# Mutational analysis of a minibinder against a Bdellovibrio helicase

The target was a helicase from Bdellovibrio.

Target sequence: MKRSNELLPFTSDGCSMSPNGTPKEPEAFLQCCVRHDYHYWQGGTVEQKAGADEELRSCISNASDKKTGDLYWVGVRVGGGPEFKTPFRWGYGWRQHRGYDALSADEEEQVFTKTKDIDWDGIYRSLKK

Starting binder sequence: QEELKEKAEEIMRLYFGGDYDDMSPAERKEYEEIRKMIQKLMDEGDDEELISFLKALISALKNQ

Predicted complex (target, then binder):
């Protein structure tokens, strides 16, 4: 089967341009951000991005406070669009940019297959240093 | 506080790029959602933290 796009292995840099936590709890937001990166890695529709960003806001709010969650939300709303050239743009796992296209059946299969290969413990160990 | 408003306006200009009146309904909805959240953060105080965060975001947007 000829594929139109290729999903790269999942990677995460944590909270990217923001701290992974607070001085007292330096990894407090790490899980929130890694989960958010997982959604961004696979991309999808604009509604799916809005959902992922709200999930981040809620996750960080629970890990710290509502103000901090709201602050990170602003960051990803304006910094995470699919046309942004940084490694944390919406859909960053794909070789070709996809904008806000829904995933095709082939793309969903690639996400499923590559998800099974994720070494979650390895990712978190590398980010906690 | 005047610096904070200037940084917020710069972010909205950098991200949206155009005049509000030229935006689609979906773009205007997103603009208002972001504007309202930034205003909420300004109303909650701690201007130094918010200014520092907005400066970092402006730098990232300029590098796209």
């Amino acid at each position: 089967m000829k594929r139109s796009n290729e999903l790269l292995p999942f990677t995460s840099d944590g909270c990217s341009m923001s701290p992974n936590g607070t001085p007292k709890e330096p990894e407090a937001f790490l899980q929130c951000c890694v989960r958010h990166d997982y959604h961004y890695w696979q991309g999808g529709t604009v509604e799916q991005k809005a959902g992922a960003d709200e999930e981040l806001r809620s996750c960080i709010s629970n890990a710290s406070d509502k103000k901090t969650g709201d602050l990170y939300w602003v960051g990803v709303r304006v910094g995470g669009g699919p046309e942004f050239k940084t490694p944390f743009r919406w859909g960053y796992g794909w070789r070709q940019h996809r904008g806000y296209d829904a995933l095709s059946a082939d793309e969903e299969e690639q996400v499923f297959t590559k998800t099974k290969d994720i070494d979650w413990d390895g990712i978190y160990r590398s980010l906690k240093k | 506080q005047e610096e904070l408003k200037e940084k917020a306006e710069e972010i909205m200009r950098l991200y949206f790029g155009g005049d509000y009146d030229d935006m689609s309904p979906a773009e205007r909805k997103e603009y208002e959602e972001i504007r309202k959240m930034i205003q909420k953060l300004m109303d909650e105080g701690d201007d130094e933290e918010l200014i520092s965060f907005l400066k970092a975001l402006i730098s990232a947007l300029k590098n796209q």

No experimental measurements were used; all structures and binding outcomes were computational predictions.

## Trial 1

The starting design, which served as the first parent, was modified through L57->M, and its predicted affinity for the target fell. Binder L57, in helix 3, had rested against target G75 and V78. Methionine kept both contacts and reached target M17, while binder Y15 and F53 gained contacts with target F84 and Y72, respectively. These additions did not explain the decline, although branched leucine may have fitted the surface over the glycine better than a more flexible chain. L57 was retained.

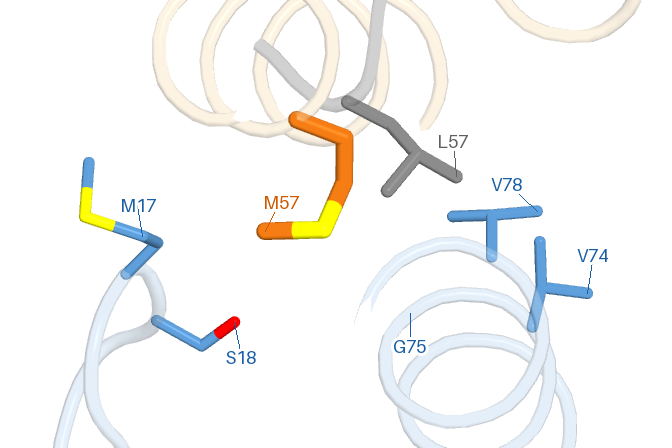
L57->M near target M17, G75 and V78, with the old side chain in gray, the new one in orange and target residues in blue. Each close-up shows one of several predicted models, with close polar atoms joined by dashes; some don't hold up in repeat predictions, and the text doesn't count them.

## Trial 2

Once L41->N was made, the predicted interaction with the target was severely undermined. In the parent, L41 of helix 2 lay against target K67, D70 and L71, whereas the variant could not be placed reliably on the target. A polar amide was probably a poor substitute for leucine against L71 and the aliphatic part of K67. The mutation was discarded.

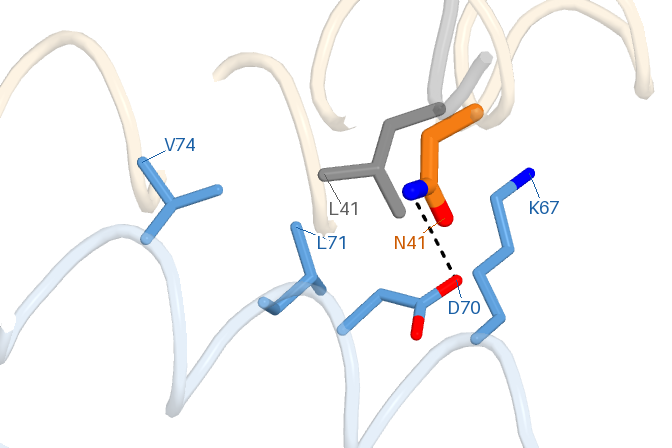
L41->N beside target K67, D70, L71 and V74.

## Trial 3

With M37->V in place, the binder was predicted to bind more tightly. Valine at this helix 2 position touched the same target residues as methionine: D70, W73 and V74. Elsewhere, binder E33 gained contact with target W73, binder I34 lost contact with target V78, and binder E44 no longer sat near the like charge of target D70. Covering the same patch with a more rigid side chain may have helped, as may the reduced repulsion. This variant became the parent.

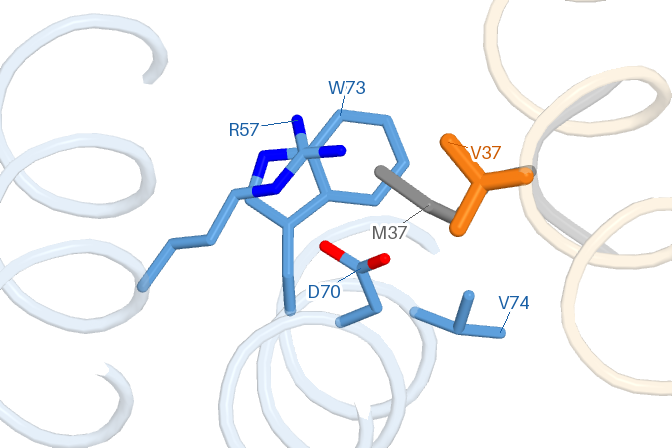
M37->V with target R57, D70, W73 and V74.

## Trial 4

Benchmarked against the parent, the variant carrying L41->Y and L57->F ranked far lower for predicted binding. Binder L41 had contacted target K67, D70 and L71, and binder L57 had covered target G75. No dependable model of the complex was obtained with the two aromatic residues. The rings may have been too bulky to sit against the target helix, but their separate effects were not resolved. Both leucines were kept.

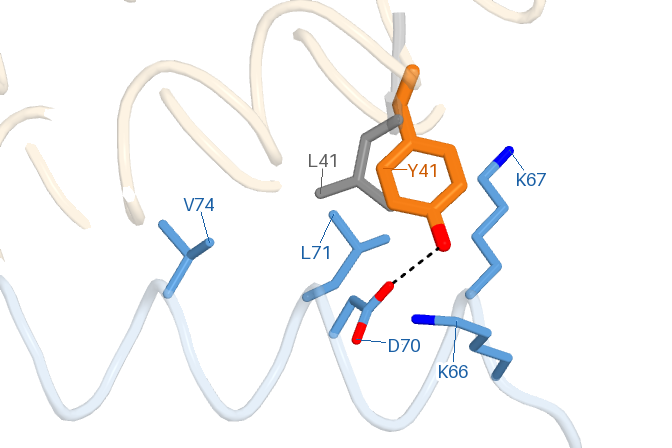
L41->Y among target K66, K67, D70, L71 and V74.

## Trial 5

The binder was altered through E33->A, and its computed affinity fell sharply. In the parent, E33 of helix 2 leaned against target W73; with alanine, the binding geometry became uncertain. The truncation removed both reach and polarity, either of which might have mattered, but the W73 contact alone did not readily explain so large an effect. The parent was unchanged.

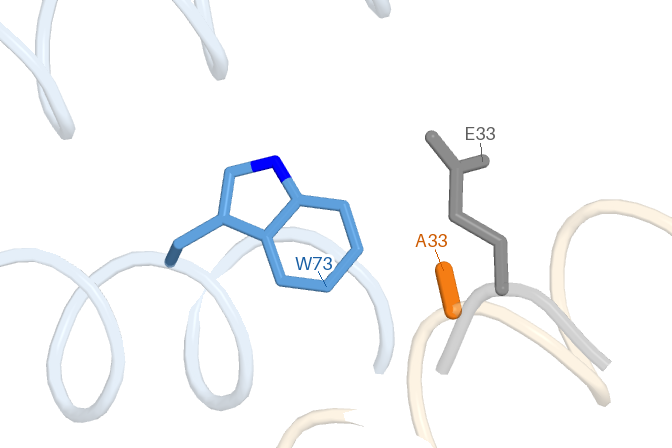
E33->A beside target W73, with the variant superimposed on the parent's pose.

## Trial 6

Once E30->R and D46->E were made, the modelled interaction was greatly weakened. Binder E30, in helix 2, had formed a salt bridge with target R77, and the binder loop residue D46 had both touched and paired with target K67. The variant had no reliable bound arrangement. Placing a positive charge opposite R77 was a plausible cause, although a contribution from the longer acid at position 46 could not be excluded. Neither mutation was carried forward.

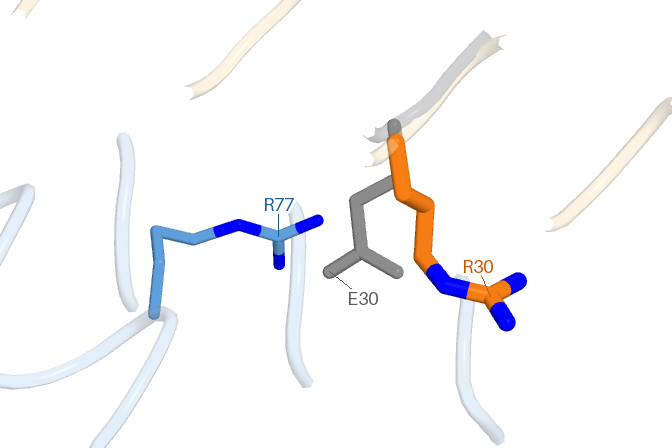
E30->R opposite target R77.

## Trial 7

With V37->I and L61->Y introduced, the binder was predicted to bind much more loosely. Binder V37 had sat against target D70, W73 and V74, and binder L61, in helix 3, against target V78 and F84. New contacts could not be assigned with confidence. Both mutations enlarged side chains that already met the target, suggesting crowding at one or both sites. The pair was discarded.

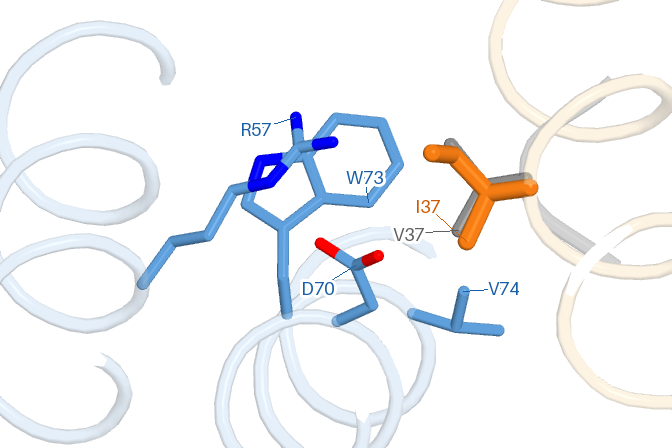
V37->I near target R57, D70, W73 and V74.

## Trial 8

Compared with the parent, the E30->Q variant ranked far lower for predicted binding. Glutamine preserved the approximate size of binder E30 but lacked the charge for its salt bridge with target R77, and no well-defined complex emerged. Because this mutation was made alone, it suggested that the negative charge itself was important here. E30 was retained.

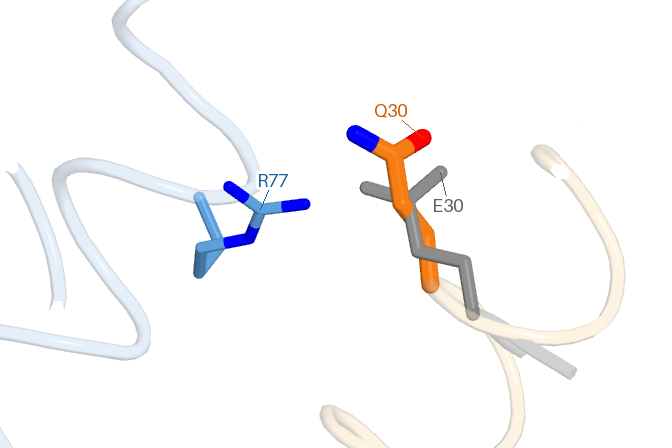
E30->Q and target R77, with the variant overlaid on the parent's pose.

## Trial 9

The binder was modified through Y15->I, and its predicted affinity fell. Binder Y15, in helix 1, had hydrogen-bonded to the backbone of target R77 and packed against target V78. Isoleucine kept only the V78 contact. The salt bridge to target K67 also passed from binder D46 to D47, and binder E33 lost contact with target W73. Position 15 appeared to benefit from a long side chain able to donate a hydrogen bond. The mutation was not kept.

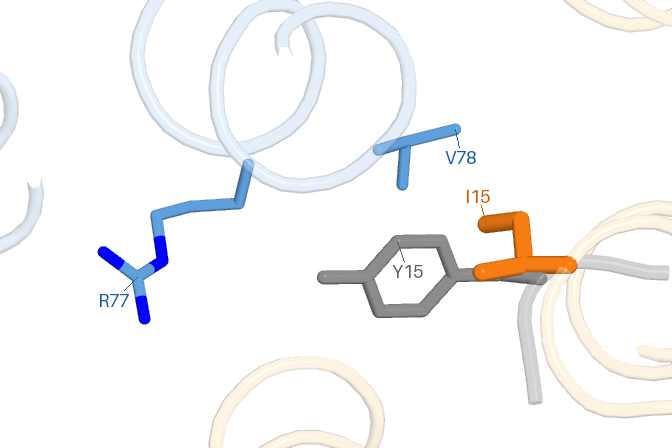
Y15->I alongside target R77 and V78.

## Trial 10

Once A60->L was made, the predicted interaction with the target was strengthened. Alanine at this helix 3 position had touched target M17, whereas leucine settled against target G79. Glycine leaves the neighbouring backbone exposed, and the larger nonpolar side chain probably covered surface that alanine could not reach. The variant, carrying V37 and L60, became the parent.

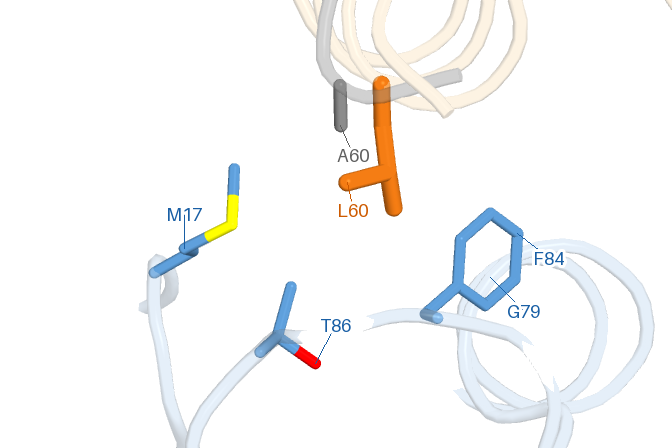
A60->L among target M17, G79, F84 and T86.

## Trial 11

With E49->S and L60->I in place, the binder was expected to bind more loosely. Binder E49, in helix 3, had only grazed target L71, and serine made no persistent contact. Isoleucine at position 60 exchanged target G79 for M17, F84 and F88, while binder L61 gained contact with target V78. Leaving G79 may have cost more than the new hydrophobic contacts returned, although the serine could also have contributed. Neither mutation was retained.

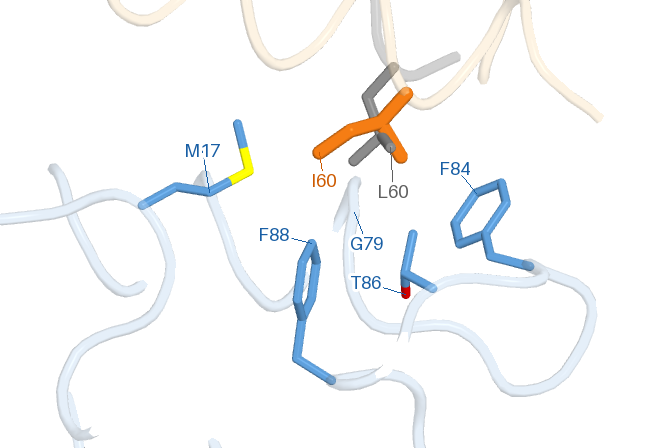
L60->I with target M17, G79, F84, T86 and F88.

## Trial 12

Benchmarked against the parent, the variant carrying E49->R and L50->I ranked about equally for predicted binding. Both helix 3 residues had made only marginal contact with target L71. Arginine lay against L71 and hydrogen-bonded to target T68, whereas isoleucine had no lasting contact. A backbone hydrogen bond also appeared between binder E44 and target K67. These changes may have offset one another or simply mattered little. The parent was kept.

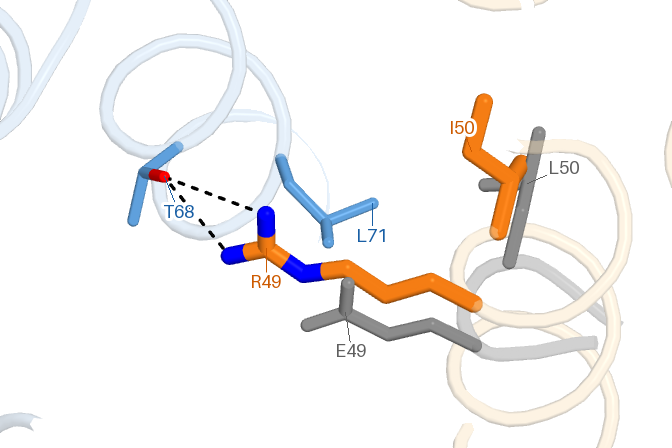
E49->R and L50->I near target T68 and L71.

## Trial 13

The binder was altered through E33->Q, and its computed affinity held roughly steady. Binder E33 had packed against target W73, which glutamine only brushed. Neither the charge nor close packing therefore seemed essential. Taken with the alanine result in an earlier parent, this suggested that a longer polar side chain sufficed, for reasons the contacts did not reveal. E33 remained in the parent.

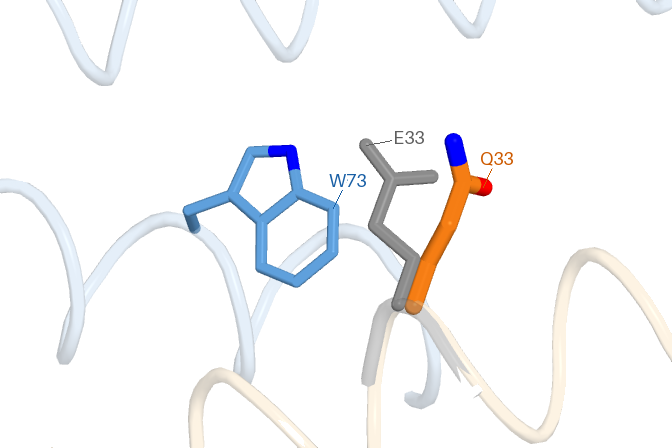
E33->Q next to target W73.

## Trial 14

Once L57->K was made, the modelled interaction was severely undermined. Lysine kept the contact with target G75 but lost that with V78. Binder L60 also shifted from target G79 to F88, and binder Y15 gained contact with target F84. A charged group was probably costly to bury on this nonpolar surface and may have disturbed the adjacent packing. The mutation was discarded.

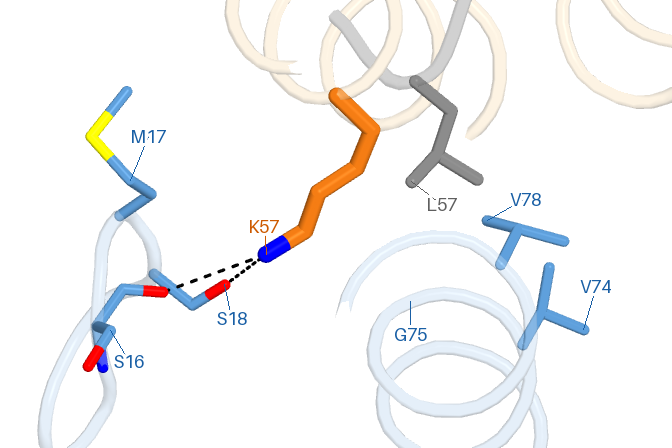
L57->K near target M17, V74, G75 and V78.

## Trial 15

With Y15->K and F53->M introduced, the binder was predicted to bind more tightly. Lysine preserved tyrosine's hydrogen bond to the target R77 backbone and its contact with V78, and added a hydrogen bond to the V78 backbone and a salt bridge with target E83. In helix 3, methionine covered target L71 and G75, as phenylalanine had. The new polar contacts offered a plausible explanation, but neither mutation was tested alone. Both were carried into the new parent.

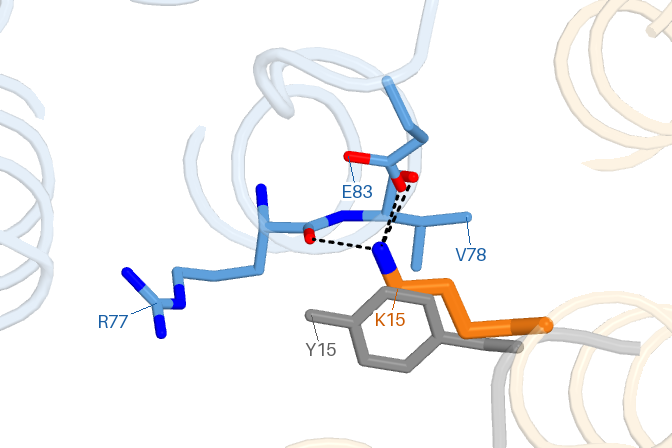
Y15->K with target R77, V78 and E83.

## Trial 16

Compared with the parent, the I38->L variant ranked about the same for predicted binding. Both isomers contacted target V74 from helix 2, suggesting that the position of the branch mattered little. A new salt bridge between binder D47 and target K67 brought no evident net benefit. I38 was retained.

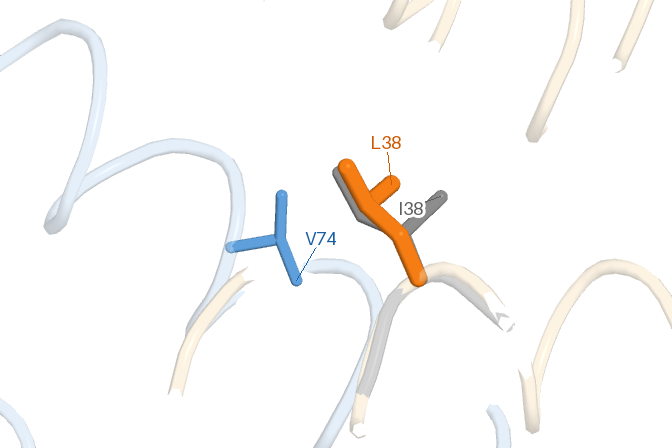
I38->L beside target V74.

## Trial 17

The binder was modified through L57->A, and its predicted affinity fell steeply. Leucine had covered target G75 and V78, whereas alanine scarcely reached V78. Binder K15 also lost its hydrogen bond to the backbone of that valine. The truncation probably left a gap in the hydrophobic interface and loosened the nearby polar contact. The parent was unchanged.

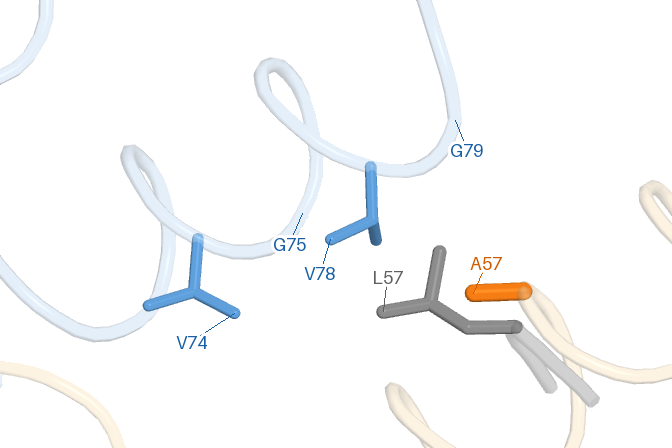
L57->A facing target V74, G75, V78 and G79.

## Trial 18

Once I38->M and L41->W were made, the predicted interaction was weakened. Methionine kept only a glancing contact with target V74, while tryptophan retained leucine's contacts with target K67, D70 and L71 and extended to V74. Binder D47 gained a salt bridge with target K67, and binder M53 and L60 reached target Y72 and M17, respectively. However, binder I34 lost contact with target V78, and binder K40 lost its salt bridge with target D70. The indole may have displaced helix 2, although the two mutations were not separated. Neither was kept.

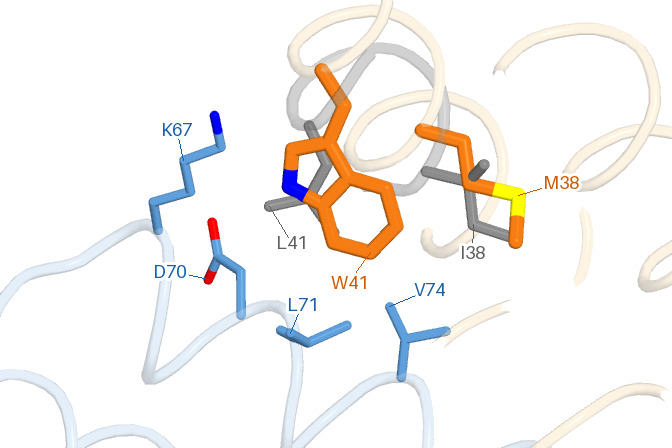
L41->W and I38->M with target K67, D70, L71 and V74.

## Final design and target preferences

The best design was that of trial 15, which combined Y15->K, M37->V, F53->M and A60->L. It ranked far above the starting design for predicted binding, and its interface was modelled with confidence.

Final binder sequence: QEELKEKAEEIMRLKFGGDYDDMSPAERKEYEEIRKVIQKLMDEGDDEELISMLKALISLLKNQ

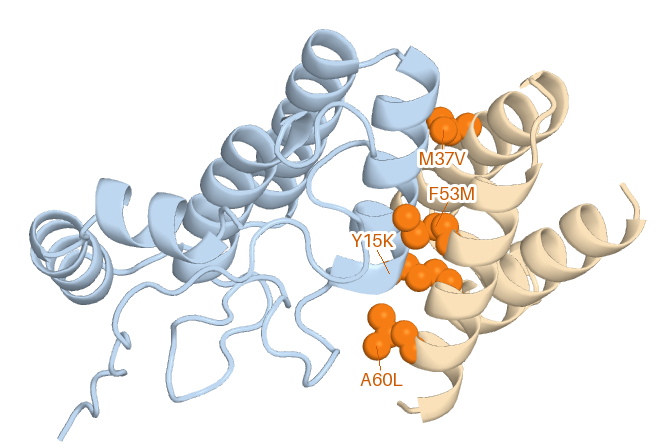
The final complex, with the target in pale blue, the binder in pale orange and side chains differing from the start as orange spheres.

The predictions favored closely fitted nonpolar side chains along the target's helical surface from L71 to G79, extending to F84. Binder V37, I38 and L41 covered the region around target D70, L71 and V74, with binder L50 and M53 also meeting L71. Binder I11, I34, L57 and L61 converged on target V78, and binder L60 covered target G79 and F84. Among the residues tried, leucine was preferred at binder positions 41, 57 and 60 and valine at 37, while position 38 accepted isoleucine or leucine.

Around this core, the predictions favored an acid at binder position 30 opposite target R77, and a long hydrogen-bond donor at position 15 directed at the target backbone. Lysine there, introduced together with M53, also paired with target E83. Binder position 33 accepted glutamate or glutamine.

The computed results argued against neutralizing binder E30, truncating position 33 or 57 to alanine, or placing polar side chains at 41 or 57. Aromatic replacements of the leucines at 41, 57 and 61 were also disfavored, although each was tested only alongside another mutation. Reaching more target residues did not in itself improve predicted binding; side-chain fit and polar complementarity appeared to matter more.